# Edits to a minibinder against a Lactobacillaceae thioesterase

The target is a thioesterase superfamily protein from Lactobacillaceae.

Target sequence: MATINCNDTLAVACHRIFAADLNEHGTLFGGRILDLVDREASIAAMRVERQTVVTATFDHVDFVAPFKIDDSMCLEAYVTGFGSRSIEVFAKVTGEHLKTGDRFLGFTCFATFVIDEPDAQVKFEQVIPTTPEQQQTCAHYADRVALRRQTRQASLALSQHIDTAFPWSNKN

Starting binder sequence: SSYREQLRQVVRREQAIALHEYEDAGQEEAAEVIRSSMRRFRRDESIDPEAYLAETRAALLEVLSQ

The predicted pose of the binder on its target:
């Protein structure tokens, strides 16, 4: 049975918070966090199958606490499950108040990537957690897959009712 | 141009996700239509993305209507 450890996929990046990334309230833009997380999570996904991947969805996105100018952030991403051509990655962003050394959880999510190459697929049968955190993030993979399918069905139903005409040209 | 390249990236993303969804649902004939379509699109960067999507949709409708 071919296996891969979560730690074999672990991608890590640390950043100092810069003023250019802050809103007028001195906190890091949520969109900036998502951009950084997407980049880091894609590295973890490509360690499972060495092919180009595309981001399919983010779920369980939680902006737990804000990041500010005197904070650092550390992004950590690792694979928590996969199908034949889909790869799930858990991502967390921890912060540190640089003036005190206090650490905090700022962001978590799951991201799903799919392999772009039509003839490629995941060659591993199982991902192996080796820490208590990884055991928790891996434990409910099947439930998250089922929820994603249900959410996708609801999104497709809604999209049939979304008006794509110019908003100023809509008439009854 | 930048627009054509962006459109090609959107098409590749949509097809990769569609392939995953058809395989996951056990719809092998539809999955094979998408695989064949993806192989052709990757092989020839001159293919017009809009014509390609219309052709792929037509092939899918034929398979799914059986």
């Amino acid at each position: 049975m071919a296996t891969i450890n979560c730690n074999d996929t672990l991608a890590v990046a640390c950043h100092r918070i810069f003023a250019a990334d802050l809103n007028e309230h001195g906190t890091l833009f949520g969109g900036r966090i998502l951009d950084l997380v997407d980049r880091e999570a894609s590295i973890a996904a490509m360690r499972v199958e060495r092919q180009t991947v595309v981001t399919a969805t983010f779920d369980h996105v939680d902006f737990v606490a804000p990041f500010k100018i005197d904070d650092s952030m550390c992004l950590e991403a690792y694979v928590t499950g996969f199908g034949s051509r889909s790869i799930e990655v858990f991502a967390k962003v921890t912060g540190e108040h640089l003036k005190t050394g206090d650490r905090f959880l700022g962001f978590t999510c799951f991201a799903t990537f799919v392999i772009d190459e039509p003839d490629a697929q995941v060659k591993f049968e199982q991902v192996i957690p080796t820490t208590p955190e990884q055991q928790q993030t891996c434990a409910h993979y099947a439930d998250r897959v089922a929820l994603r399918r249900q959410t996708r069905q609801a999104s497709l139903a809604l999209s049939q009712h979304i008006d794509t005409a110019f908003p100023w040209s809509n008439k009854n | 141009s930048s627009y054509r390249e962006q459109l090609r990236q959107v098409v590749r993303r949509e097809q990769a996700i569609a392939l995953h969804e058809y395989e996951d649902a056990g719809q092998e004939e539809a999955a094979e239509v998408i695989r064949s379509s993806m192989r052709r699109f990757r092989r020839d960067e001159s293919i017009d993305p809009e014509a390609y999507l219309a052709e792929t949709r037509a092939a899918l409708l034929e398979v799914l209507s059986q």

All structures and outcomes here were computed, and none was measured by experiment.

Candidate 1. The binder with D24→T and R39→H was predicted to underperform the starting design. D24, on helix 1, had formed a salt bridge with target R149, which threonine only grazed. On helix 2, histidine traded R39's salt bridge with target D119 for a hydrogen bond and a contact with target P118. Giving up these charge pairs probably explained the loss.

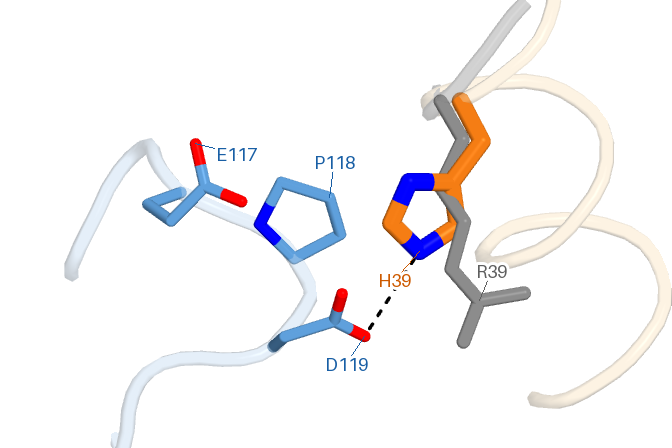
R39→H beside target E117, P118 and D119, with the old side chain gray, the new one orange and target residues blue. Each close-up shows one of several predicted models, with close polar atoms joined by dashes; some don't hold up in repeat predictions, and the text doesn't count them.

Candidate 2. Introduced into the starting design, H20→D, Q27→M and S65→T produced a predicted gain in binding. H20, on helix 1, had rested against target R85, S86 and V114. Aspartate kept the R85 contact and hydrogen-bonded to the S86 backbone, as suits a carboxylate near backbone NH groups. Positions 27 (a loop) and 65 (helix 3) made no lasting contact, while binder E14 and I17 newly reached target R152. No edit was tested alone, and all three were carried forward in the best design so far.

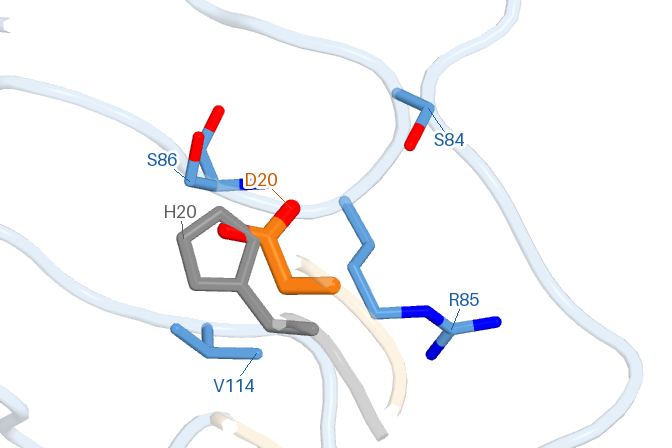
H20→D with target S84, R85, S86 and V114.

Candidate 3. Together, D20→E, A25→R and R40→A were likely a setback for predicted binding. The longer glutamate hydrogen-bonded along the backbone of target S84, R85 and S86, but binder R13 and E23 lost hydrogen bonds to target T55 and S84. Positions 25 and 40 stayed off the target. The extra reach may have helped locally while unsettling the rest of helix 1.

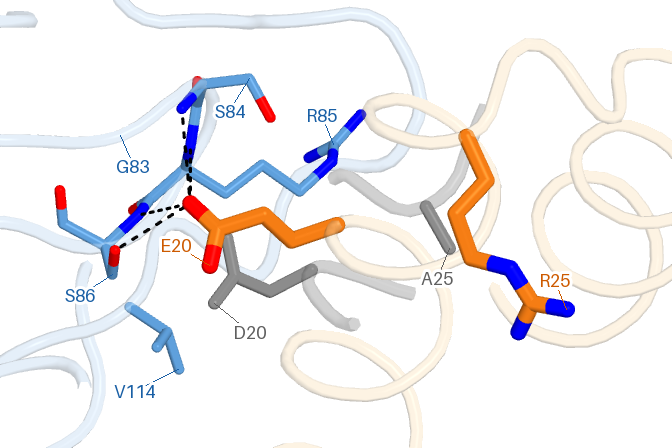
D20→E and A25→R with target G83, S84, R85, S86 and V114.

Candidate 4. The variant with I17→E and M38→K showed a loss in computed affinity. Glutamate kept I17's contacts with target A56 and R152 and formed a salt bridge with the latter. Lysine, on helix 2, stayed against target P118 and paired with target D116. However, binder R13, E23 and R42 lost hydrogen bonds. Partly burying a charge means shedding water, a cost the new pairs may not have repaid.

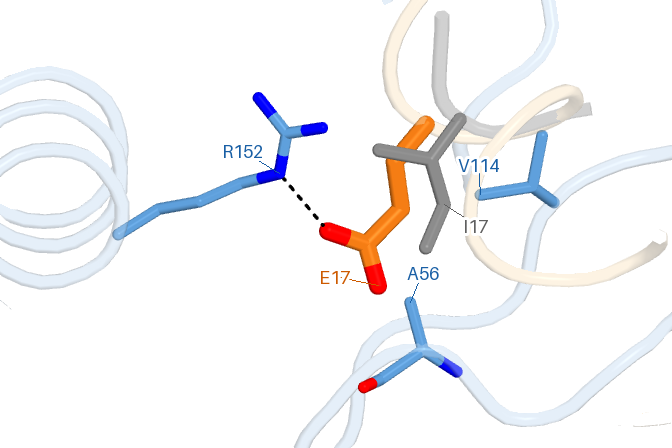
I17→E with target A56, V114 and R152.

Candidate 5. Where E14→L and R39→D were made, the binder's predicted affinity fell sharply. No reliable bound arrangement emerged, so only the old contacts offered clues. E14 had paired with target R152, and R39 with target D119. Leucine cannot form a salt bridge, and aspartate would presumably have been repelled by D119.

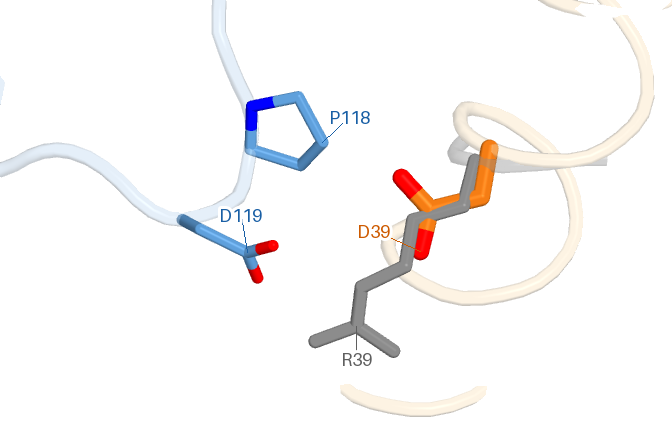
R39→D with target P118 and D119.

Candidate 6. The binder with D20→Y and R42→N was predicted to roughly match the best design so far, and was not kept. Tyrosine gave up the backbone hydrogen bond to target S86 but lay against R85, S86 and V114. Asparagine, on helix 2, lost R42's bonds to target D116 and E117. Binder D24 replaced E14 and E21 in pairing with target R152. The ring's broader contact may have offset the polar losses.

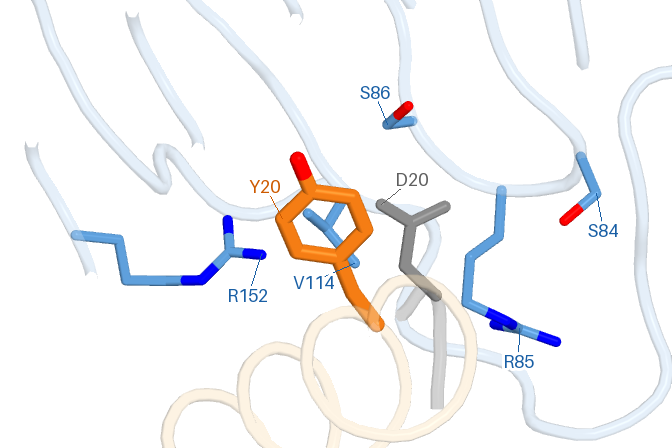
D20→Y with target S84, R85, S86, V114 and R152.

Candidate 7. Introduced into the best design so far, A16→M and R42→D produced a predicted loss in binding. A16, on helix 1, had sat against target V114, whereas methionine reached toward R85, D116 and E117. Aspartate lost R42's bonds and put a negative charge near the target's acidic loop. Either the bulk or the charge reversal could have been responsible.

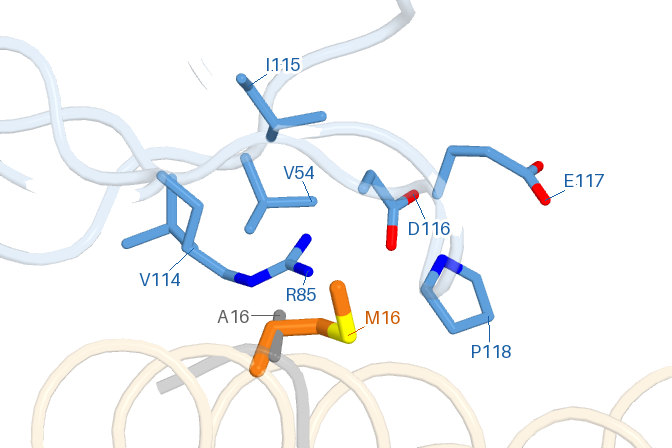
A16→M with target V54, R85, V114, I115, D116, E117 and P118.

Candidate 8. The pairing of R13→Y and M38→L was likely a large setback for predicted binding. R13, on helix 1, had touched target V54 and hydrogen-bonded to the strand backbone at T55 and A56. Tyrosine kept only the V54 contact. Leucine still met target P118, though binder R42 lost its bond to the D116 backbone. The missing hydrogen bonds seemed the likeliest cause.

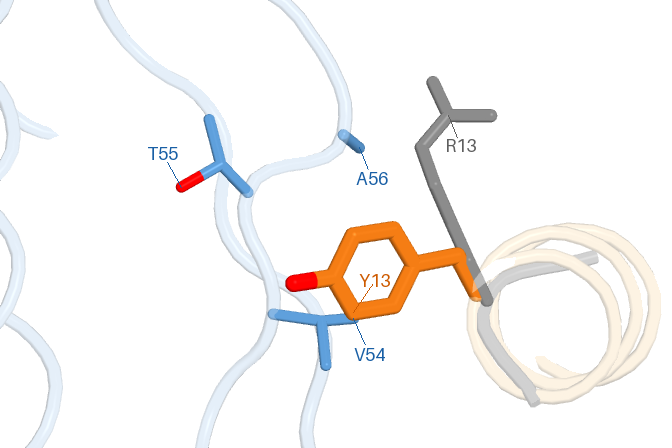
R13→Y with target V54, T55 and A56.

Candidate 9. The variant with S36→E and S37→A showed a gain in computed affinity. Neither helix 2 position held any contact with the target, before or after. Elsewhere, binder D20 gained a hydrogen bond to target S86, and binder E21 replaced D24 as the partner of target R149. Glutamate and alanine favor helices more than serine does, so the benefit may have been indirect. Both edits joined the best design so far.

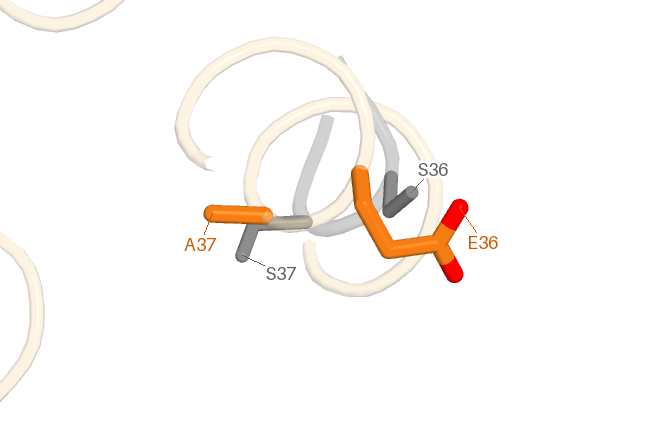
S36→E and S37→A, with no target residue near enough to draw.

Candidate 10. Where Q9→F and M38→K were made, predicted affinity slipped. Position 9, on helix 1, stayed clear of the target. Lysine again added a salt bridge with target D116 to methionine's P118 contact, while binder E21 lost target R149 to D24 and binder E23 lost its bond to target S84. As in candidate 4, the new charge pair was not enough.

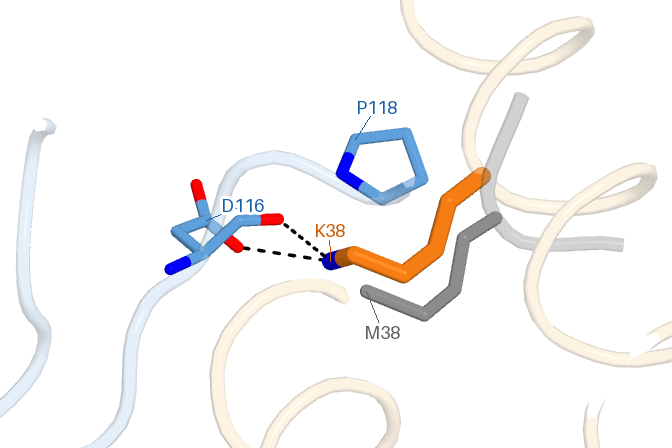
M38→K with target D116 and P118.

Candidate 11. The binder with D20→H, I34→M and T65→S was predicted to underperform the best design so far. Histidine still touched target R85 and S86 but lost aspartate's hydrogen bonds to them. T65 had come to rest against target Q153, which serine scarcely reached, and position 34, on helix 2, made no contact. This supported a role for D20 and perhaps T65, without separating them.

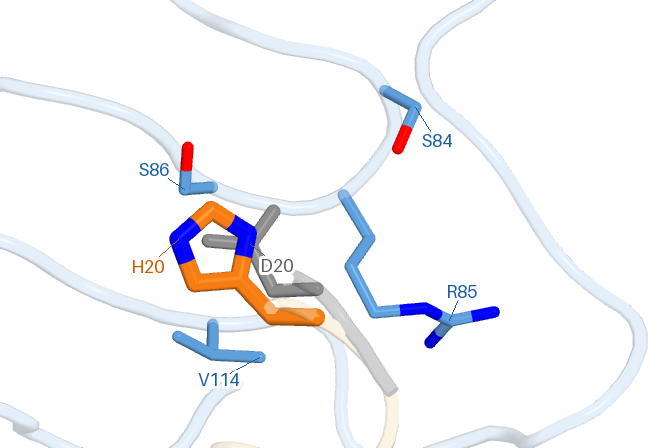
D20→H with target S84, R85, S86 and V114.

Candidate 12. Introduced into the best design so far, A16→R and E21→Q produced a large predicted loss in binding. The complex could not be modelled with confidence. Arginine may have been too large for A16's place against target V114, and neutral glutamine could not have kept the salt bridge from E21, on helix 1, to target R149.

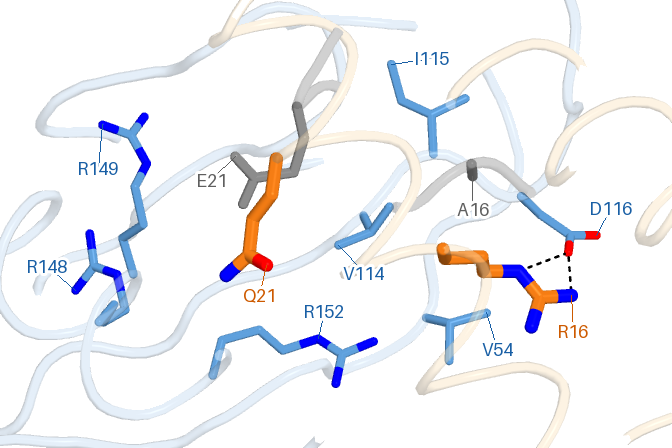
A16→R and E21→Q with target V54, V114, I115, D116, R148, R149 and R152.

Candidate 13. Together, A16→D and R35→K were likely a major setback for predicted binding. Aspartate kept the target V114 contact and paired with target R85, but also sat close to the like charge of target D116. Lysine, on helix 2, escaped R35's closeness to positive R85 but nearly lost target P118. Repulsion at position 16 was a plausible cause.

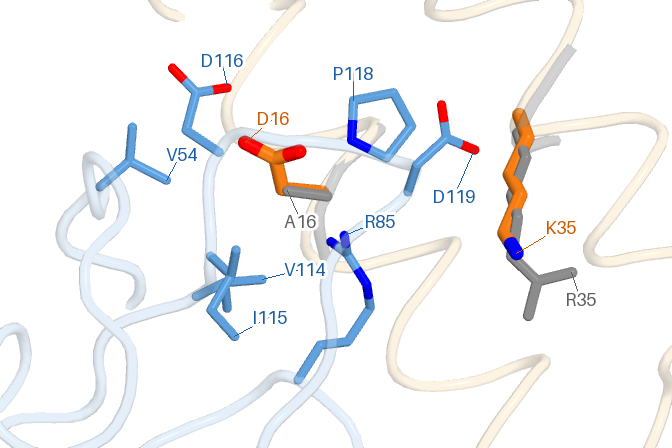
A16→D and R35→K with target V54, R85, V114, I115, D116, P118 and D119.

Candidate 14. The variant with R12→T and I17→E showed a steep loss in computed affinity. Threonine, on helix 1, touched target D116 but could not keep R12's salt bridge to it. Glutamate again paired with target R152, while binder E21 lost target R149 and binder L60 lost R152. Both candidates carrying E17 fared poorly, suggesting that a nonpolar side chain better suited the spot beside target A56.

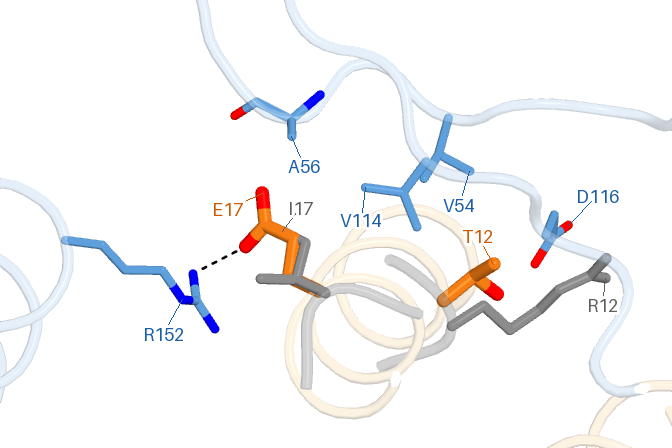
I17→E and R12→T with target V54, A56, V114, D116 and R152.

Candidate 15. Where R35→P, R42→Q and L64→A were made, predicted affinity dropped steeply. L64, on helix 3, had lain across target R149, R152 and Q153, whose long side chains offer nonpolar surface, and alanine reached only Q153. Glutamine kept R42's hydrogen bond to the target D116 backbone but lost the salt bridge. Proline hardly met target P118 and may have distorted helix 2. Any of these could have contributed.

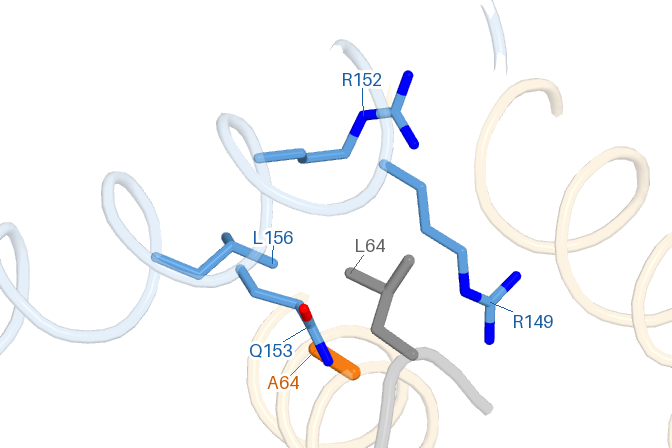
L64→A with target R149, R152, Q153 and L156.

Candidate 16. The binder with E14→L and A16→K was predicted to fall far short of the best design so far. No trustworthy binding pose was found. E14 had by then only brushed target R152, which made crowding by lysine near target V114 an appealing explanation. However, E14→L had also featured in candidate 5's loss, so it remained suspect.

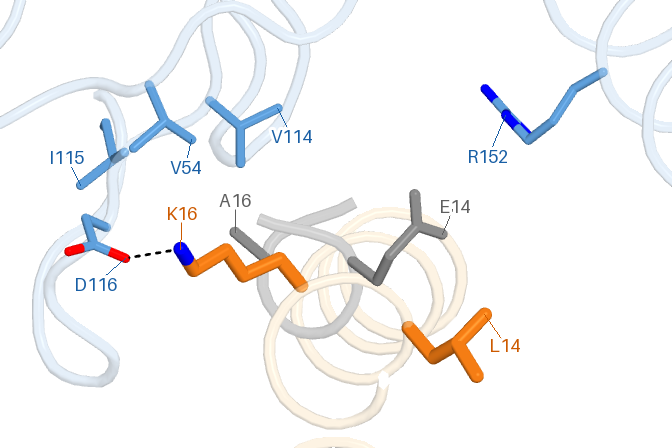
A16→K and E14→L with target V54, V114, I115, D116 and R152.

Candidate 17. Introduced into the best design so far, Q15→M and A25→R produced a predicted gain in binding. Both lay on helix 1, where position 15 stayed off the target and arginine came near the like charge of target R149. Those contacts did not explain the gain. A slight repositioning might have, since binder I17 reached target V114, and binder D20 and D24 gained hydrogen bonds with target S84. Both edits were carried forward.

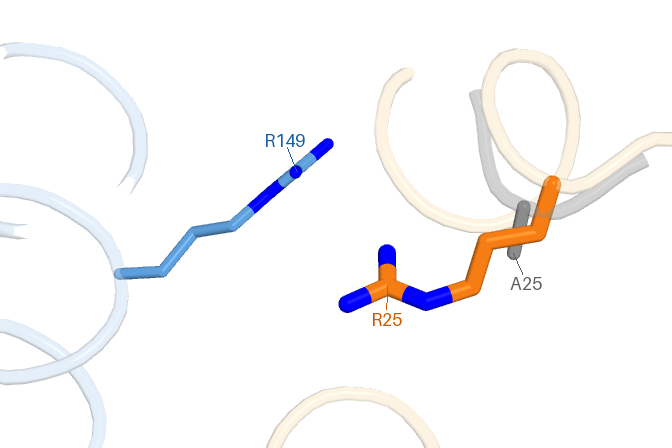
A25→R with target R149.

Candidate 18. The pairing of E14→D and I34→L was likely a wash for predicted binding. Neither position made sustained contact with the target, before or after these conservative swaps. Binder A16 and L61 picked up contacts with target D116 and Q153 to no evident benefit, and the edits were not kept.

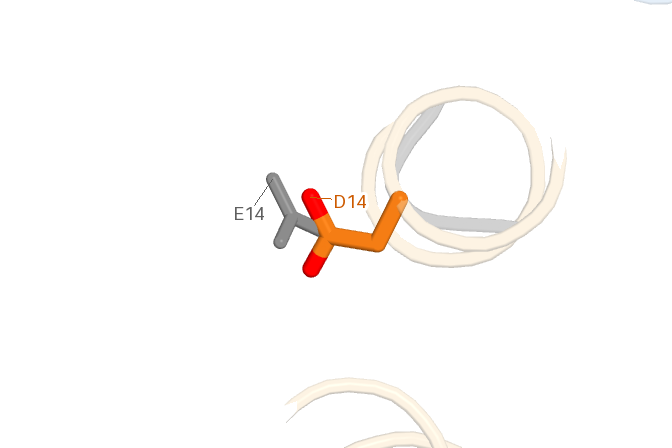
E14→D, with no target residue within drawing range.

The overall best design was candidate 17, carrying H20→D, Q27→M, S65→T, S36→E, S37→A, Q15→M and A25→R. It had a confidently modelled interface and was predicted to bind far better than the starting design.

Final sequence: SSYREQLRQVVRREMAIALDEYEDRGMEEAAEVIREAMRRFRRDESIDPEAYLAETRAALLEVLTQ

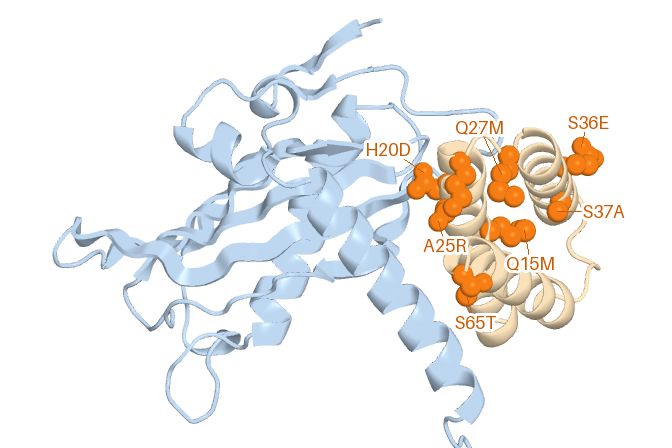
The whole final complex, with the target pale blue, the binder pale orange and side chains that differ from the start as orange spheres.

Because edits always came in groups, the preferences at single positions are inferences. On binder helix 1, the predictions favored arginines at 12 and 13, facing target D116 and the V54 strand, a small alanine at 16 against target V114, and nonpolar isoleucine at 17 beside target A56. Aspartate at 20 suited the backbone of target S84 to S86, though tyrosine was tolerated alongside R42→N. Acidic side chains at 21, 23 and 24 complemented target R85 and R149.

On binder helix 2, the predictions favored methionine at 38 against target P118 and arginines at 35, 39 and 42 along the target's D116 to D119 loop. On helix 3, leucines at 60, 61 and 64, with threonine at 65, covered the target helix from R149 to L156. Helix-friendly residues at 36 and 37 appeared to help without touching the target.

The predictions argued against bulk or charge at binder position 16, leucine at 14, tyrosine at 13, new charges at 17 or 38, acids at 39 or 42, proline within helix 2 and a shortened side chain at 64. An added salt bridge was no guarantee of a predicted gain, especially when contacts elsewhere were lost.